Scientist: The target is an esterase from Acidianus: MEINQVENILKDNEYLFSFLDIKILKIENGYCEIMIPFKKEFTRLGNILHGGIIMTLLDYAGAMAVLSINKRRNQVTQELKINFLEPMKDGPFYSKGEVIKSNDDVAIVSIEFYDSKGKLGAKALGTWYMK
The starting nanobody, numbered sequentially along its chain, is: QVQLQESGGGLVQPGGSLRLSCAASGRIANDYRVSWFRQAPGKEREFVATAYFPRGIIFYADSVQGRFTVSRDNAKNTVYLQMNSLKPEDTAVYYCAIGLLRPPGSSKLYWGQGTQVTVSS

Computed backbone of the complex, before any changes:
């Protein structure tokens, strides 16, 4: 799987990907790592990273981890449960997604979100359907 | 276990240049993240730059964009921070940190001890 091909598809089809300025660091074998900068427009009241941005990055990281092993034509997020653990203030931020179990139709993904100093800000468990 | 040693700090006049080195002992996985941070007296440690290898993706803090450049020498397990057009506000202890990726990488950062940069007339 070529990162540049994935990046080009997302840039061409998803304004959200470009708005977040997502960089794909690694995508292979059920694993994905992505990174975003800190920007003022990503903050909530109190000048910390908005939880919605964190949720979006967790979904992207999980989706790309699944994409790296998906043999079907399509995939969809079915469920994403997120625990927010620490406020996130120190960009850039990164998210790691790892498929922990899969068959031909379903993938279960563990996903983490970190600040630039390695502080764990969120942990998620998600389910993707592949169809 | 990775250990880091920063070097290359010193006293320099405004407008001058310095090149910091971050040398890693031991083997580093092929995929890794190197970050530079700095801490001025009485202030919190702040982000300066980060680079992900091997892809060569690099982010810079707005305050150093265009003046600082990250590079590496794989043969020596060393990452560099070239600092040009230095200003008094760049005065700080500079730290490097390495994050290793899966497996055996984790989100843990390995920090160096720091090197002092002083920009003063």
């Amino acid at each position: 799987m070529e990162i540049n091909q994935v990046e080009n598809i997302l840039k061409d089809n998803e304004y959200l990907f470009s708005f977040l300025d997502i960089k794909i660091l690694k995508i292979e074998n059920g694993y994905c790592e992505i990174m975003i900068p800190f920007k003022k427009e990503f903050t909530r009241l109190g000048n910390i990273l908005h939880g919605g941005i964190i949720m979006t990055l967790l979904d992207y990281a999980g989706a790309m981890a699944v994409l790296s092993i998906n043999k079907r034509r399509n995939q969809v997020t079915q469920e994403l449960k997120i625990n927010f653990l620490e406020p996130m203030k120190d960009g850039p931020f990164y998210s790691k997604g790892e498929v922990i179990k899969s068959n031909d139709d379903v993938a279960i993904v563990s996903i983490e979100f970190y600040d630039s100093k390695g502080k764990l800000g969120a942990k998620a468990l998600g389910t993707w359907y592949m169809k | 276990q990775v250990q880091l040693q920063e070097s290359g700090g010193g006293l320099v006049q405004p407008g001058g240049s310095l090149r910091l080195s971050c040398a890693a002992s031991g083997r580093i996985a092929n995929d890794y993240r190197v970050s530079w941070f700095r801490q001025a007296p009485g202030k919190e440690r702040e982000f300066v730059a980060t680079a992900y290898f091997p892809r060569g993706i690099i982010f810079y803090a707005d305050s150093v964009q265009g003046r600082f450049t990250v590079s590496r020498d794989n043969a020596k397990n060393t990452v560099y921070l070239q600092m040009n057009s230095l200003k008094p506000e760049d005065t700080a202890v500079y730290y490097c940190a390495i994050g290793l990726l899966r497996p055996p990488g984790s989100s843990k950062l390995y920090w160096g001890q720091g090197t002092q940069v002083t920009v003063s007339s």

Colleague: All structures and binding effects here are predictions; none are measured.

Scientist: Is G99→R, in the binder's CDR3, a gain or a loss?

Colleague: A large predicted loss. G99 has no steady target contact, and with arginine no reliable complex emerges. The loop may need glycine's small size or flexibility. The starting design remains the reference.

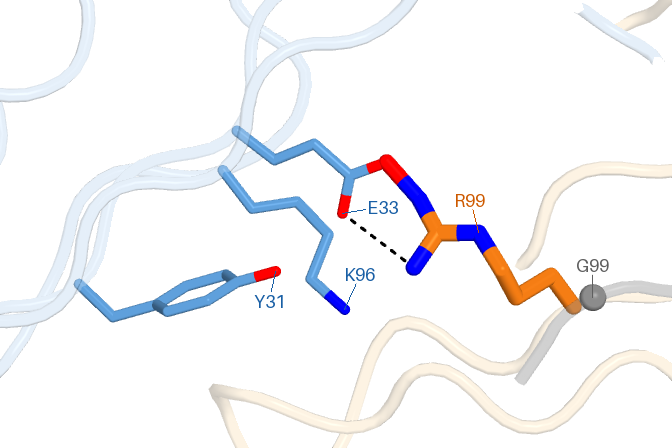
G99→R near target Y31, E33 and K96, with the old side chain gray, the new one orange and target residues blue. Dashes in these pictures mark polar contacts in a single prediction; the text follows the consensus of the predictions, so the two can differ.

Scientist: Is R33→W in CDR1, with R55→K in CDR2, predicted to bind better?

Colleague: No, predicted worse, so both are dropped. Binder R33 pairs with target E33 and rests on Y94. R55 touches target I3, hydrogen-bonds to N4 and the I24 backbone, and forms a salt bridge with E7. The candidate's placement is uncertain, and neither mutation can be singled out.

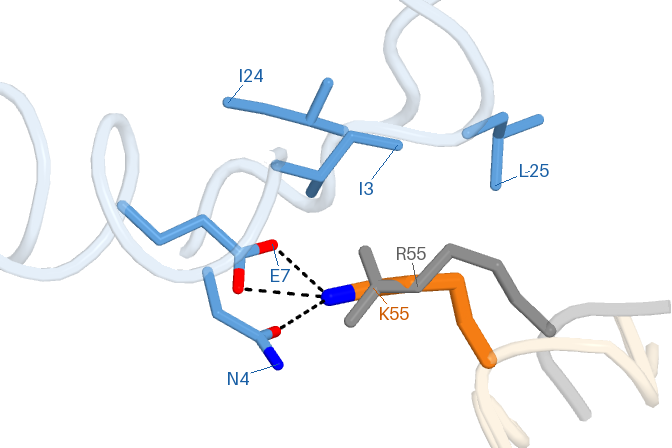
R55→K near target I3, N4, E7 and I24.

Scientist: Would you expect L101→R in CDR3 to loosen the hold?

Colleague: Yes, the modelled hold loosens greatly, and the reference stays. L101 only grazes target E33 and K96, and the arginine candidate has no convincing placement. A positive charge may sit badly near that lysine.

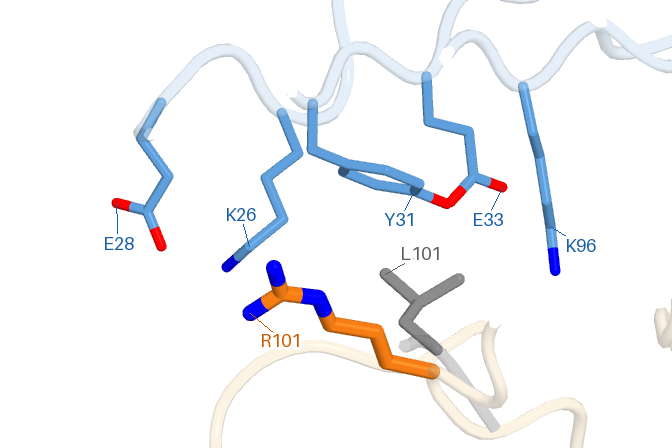
L101→R near target K26, E33 and K96.

Scientist: Should R33→L count as a gain of binding?

Colleague: Yes, a large predicted gain, making it the new reference. The binder trades its salt bridge to target E33 and contact with Y94 for packing against L25 and M35. That greasy patch probably suits a hydrophobic side chain better than a charge.

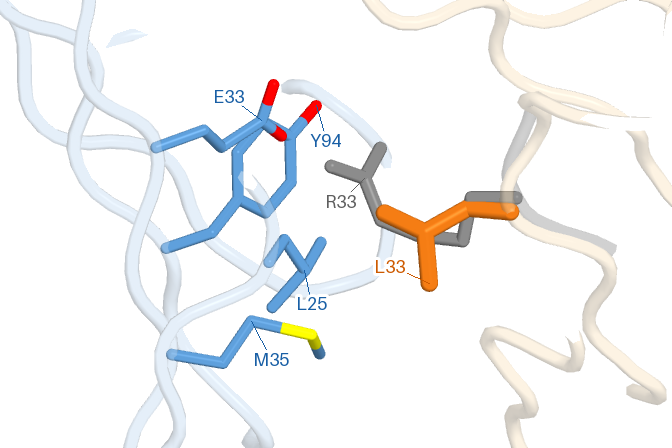
R33→L near target L25, E33, M35 and Y94.

Scientist: Does Y52→F in CDR2 gain or lose?

Colleague: It loses heavily in the prediction, with no dependable binding position, so tyrosine stays. Y52 lies against target L25, which phenylalanine could also do, so that contact doesn't explain it. The hydroxyl may matter: Y52 hydrogen-bonds to the L25 backbone in the starting design, though not in the reference.

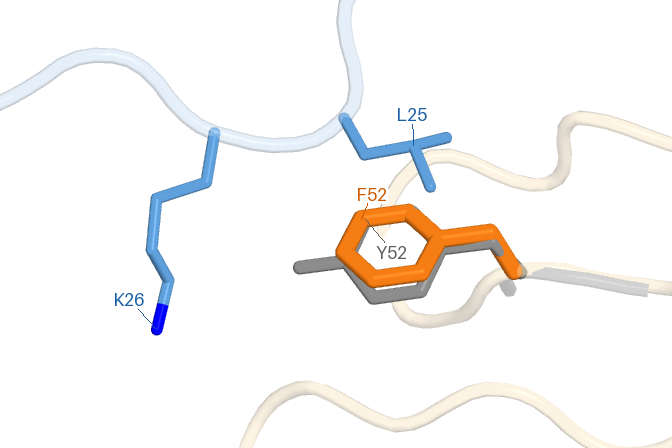
Y52→F near target L25 and K26.

Scientist: Is R102→H in CDR3 the better binder?

Colleague: No, it is predicted worse and set aside. A backbone hydrogen bond between binder R102 and target Y31 gives way to simple packing. The ring perhaps keeps the loop from lying where that bond can form.

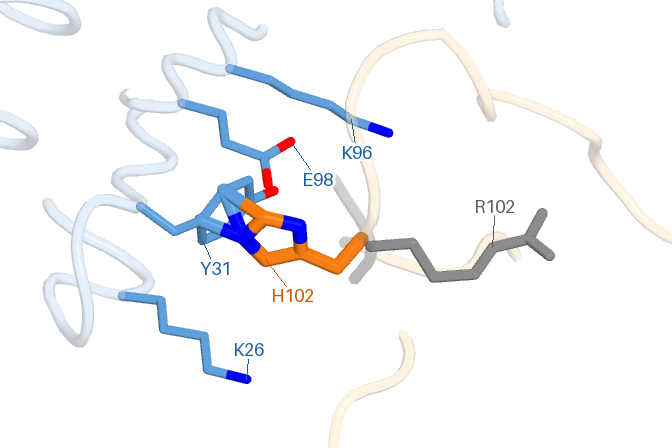
R102→H near target Y31, K96 and E98.

Scientist: Would R55→Y with I57→V, both in CDR2, weaken the grip?

Colleague: Yes, the computed grip is far weaker, and neither is kept. R55 has its polar bonds to target N4, E7 and I24, while I57 leans on K23 and L25. The candidate has no trustworthy placement. Tyrosine cannot supply the salt bridge and valine has less reach, but their effects can't be separated.

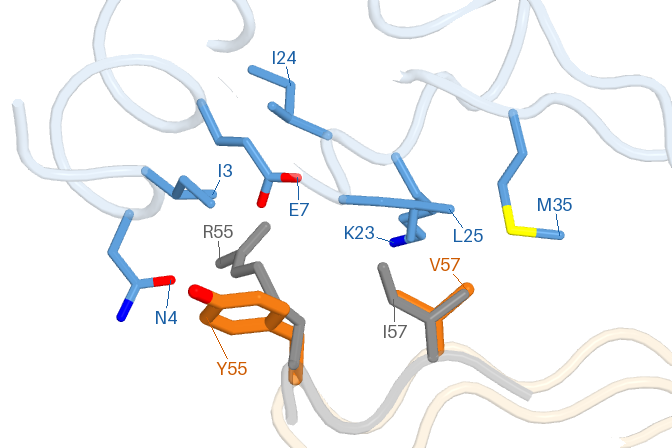
R55→Y and I57→V near target N4, E7, K23, I24 and L25.

Scientist: Does Y52→L gain binding?

Colleague: No, it is expected to lose a great deal, and the reference stands. Tyrosine's packing on target L25 gives way to an uncertain complex. With phenylalanine also faring badly, hydrophobicity alone seems insufficient here.

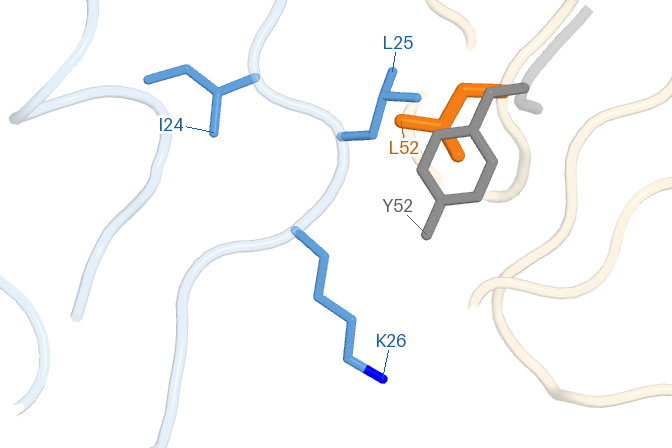
Y52→L near target I24, L25 and K26.

Scientist: Gain or loss for F59→S in CDR2?

Colleague: Seemingly a wash in the prediction, so F59 stays. Its ring covers target K23, M35, I36, P37 and P92, whereas serine just brushes M35. Binder L33, T50 and L101 also lose contact with target M35, P92 and E33, respectively. The contacts don't explain why this costs so little.

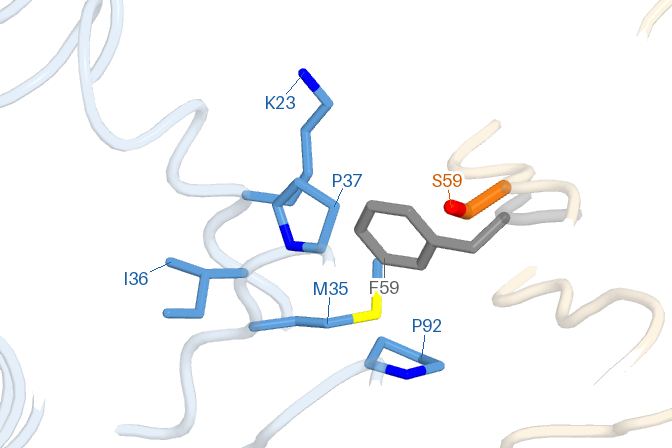
F59→S near target K23, M35, I36, P37 and P92.

Scientist: Is L109→Q in CDR3 predicted to be better?

Colleague: No, worse, so it is dropped. Leucine rests on target K117, while glutamine only skims S116, K117 and G118, and binder L33 loses target M35. Leucine plausibly fits the lysine's hydrocarbon stem better than a polar amide does.

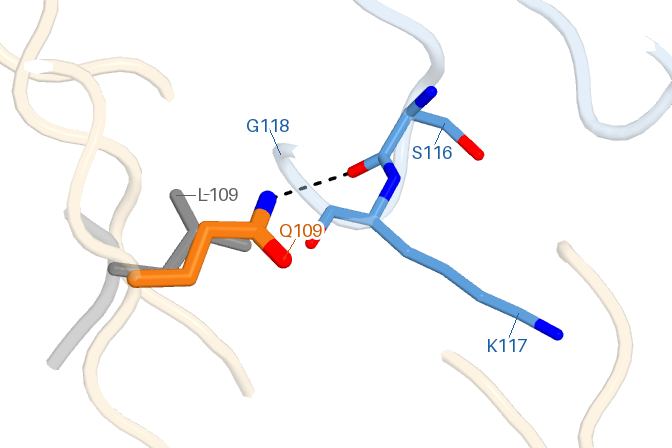
L109→Q near target S116, K117 and G118.

Scientist: Would you expect G105→P in CDR3 to loosen the hold?

Colleague: No, the modelled hold is about unchanged, and the reference keeps glycine. Its backbone hydrogen bond to target E112 becomes a faint touch with proline, which has no backbone NH. A stiffer loop might offset the loss.

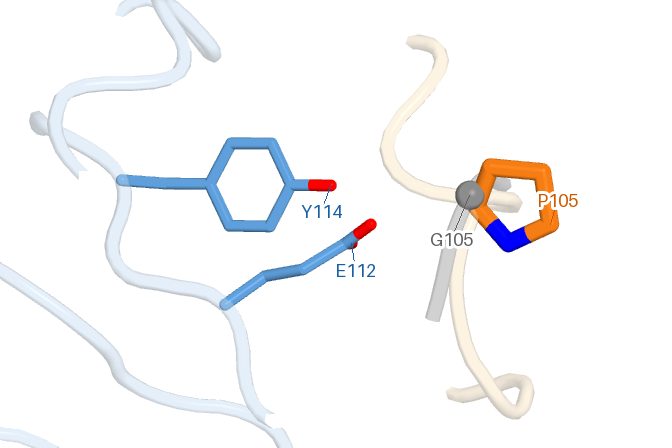
G105→P near target E112 and Y114.

Scientist: Should R102→G be considered a gain?

Colleague: Yes, it gains predicted binding and becomes the reference. Arginine makes a backbone hydrogen bond with target Y31; glycine makes them with Y31, E33 and K96, although binder I57 loses target L25. Removing the side chain likely lets the loop settle closer, which also fits histidine's poor showing.

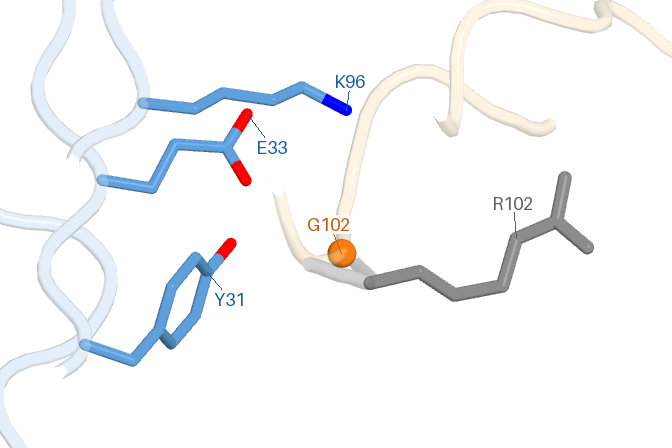
R102→G near target Y31, E33 and K96.

Scientist: Is R55→L a gain or a loss?

Colleague: A large predicted loss, so arginine stays. Leucine reaches target L25 but gives up I3 and the polar bonds to N4, E7 and I24, while binder L101 loses target K26. This lone mutation suggests that arginine's network anchors CDR2.

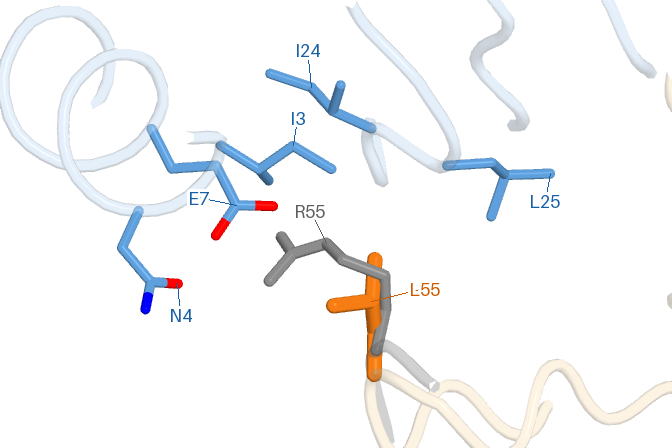
R55→L near target I3, N4, E7, I24 and L25.

Scientist: Is L33→W, with S107→N in CDR3, the better binder?

Colleague: Yes, predicted better, and both enter the reference. Binder L33 by now rests on target Y94; tryptophan spans M35 too. N107 keeps serine's contact with target Y114 and adds a hydrogen bond to the G118 backbone. Binder T50, I57 and P103 gain target M35, L25 and E98, respectively. Either mutation could be responsible. Tryptophan's earlier setback may reflect its partner, R55→K, or the different surroundings.

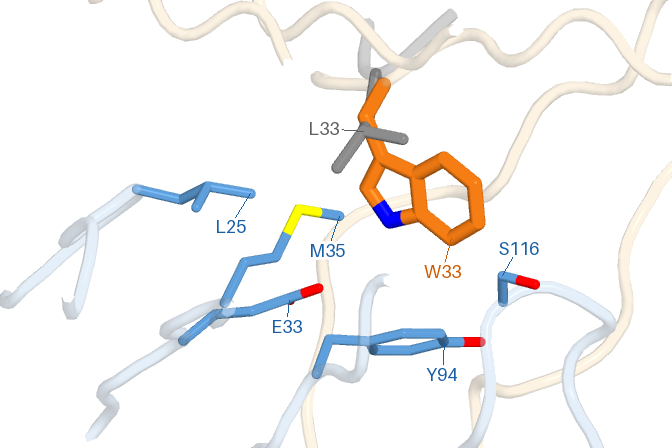
L33→W near target L25, E33, M35 and Y94.

Scientist: Would L101→F weaken the grip?

Colleague: Yes, greatly, by prediction, so leucine stays. It now nestles against target L25, K26 and E33. Phenylalanine keeps these and adds Y31, but binder R55 and I57 lose target L25, and F59 loses I36. The bulkier ring may push CDR2 out of position.

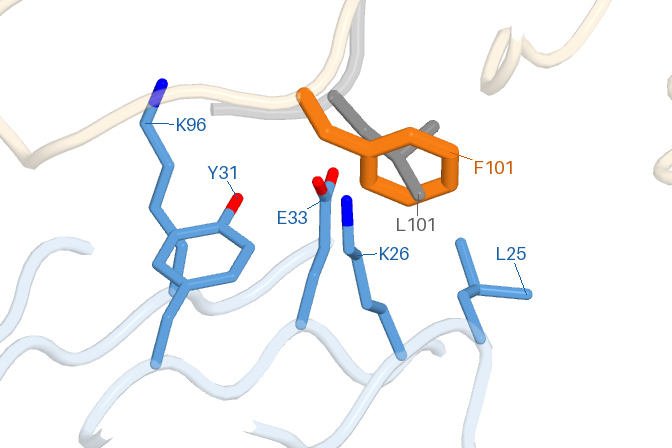
L101→F near target L25, K26, Y31 and E33.

Scientist: Which design is best overall?

Colleague: The one carrying R33→W, R102→G and S107→N, predicted to bind far better than the start, with a confidently modelled interface: QVQLQESGGGLVQPGGSLRLSCAASGRIANDYWVSWFRQAPGKEREFVATAYFPRGIIFYADSVQGRFTVSRDNAKNTVYLQMNSLKPEDTAVYYCAIGLLGPPGSNKLYWGQGTQVTVSS

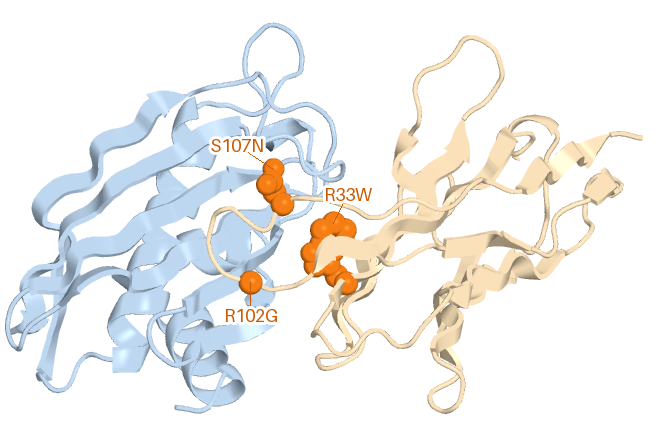
The final complex, with target pale blue, binder pale orange and side chains that differ from the start as orange spheres.

Scientist: What does this target want from a binder?

Colleague: The predictions favor a hydrophobic side chain at binder position 33, facing the target's L25, M35 and Y94 patch. They favor tyrosine at 52 against target L25, and arginine at 55 for target N4, E7 and the I24 backbone. In CDR3, they favor glycine at 99, glycine at 102 for backbone bonds with target Y31 and K96, and leucines at 101 and 109, against target L25 and K117 respectively. Asparagine at 107 fits near target G118, though its own contribution is unresolved.

Binder positions 59 and 105 tolerate serine and proline without benefit. The predictions argue against arginine at 99, larger side chains at 101, histidine at 102, glutamine at 109, and trading the polar groups of Y52 or R55 for hydrophobic packing alone.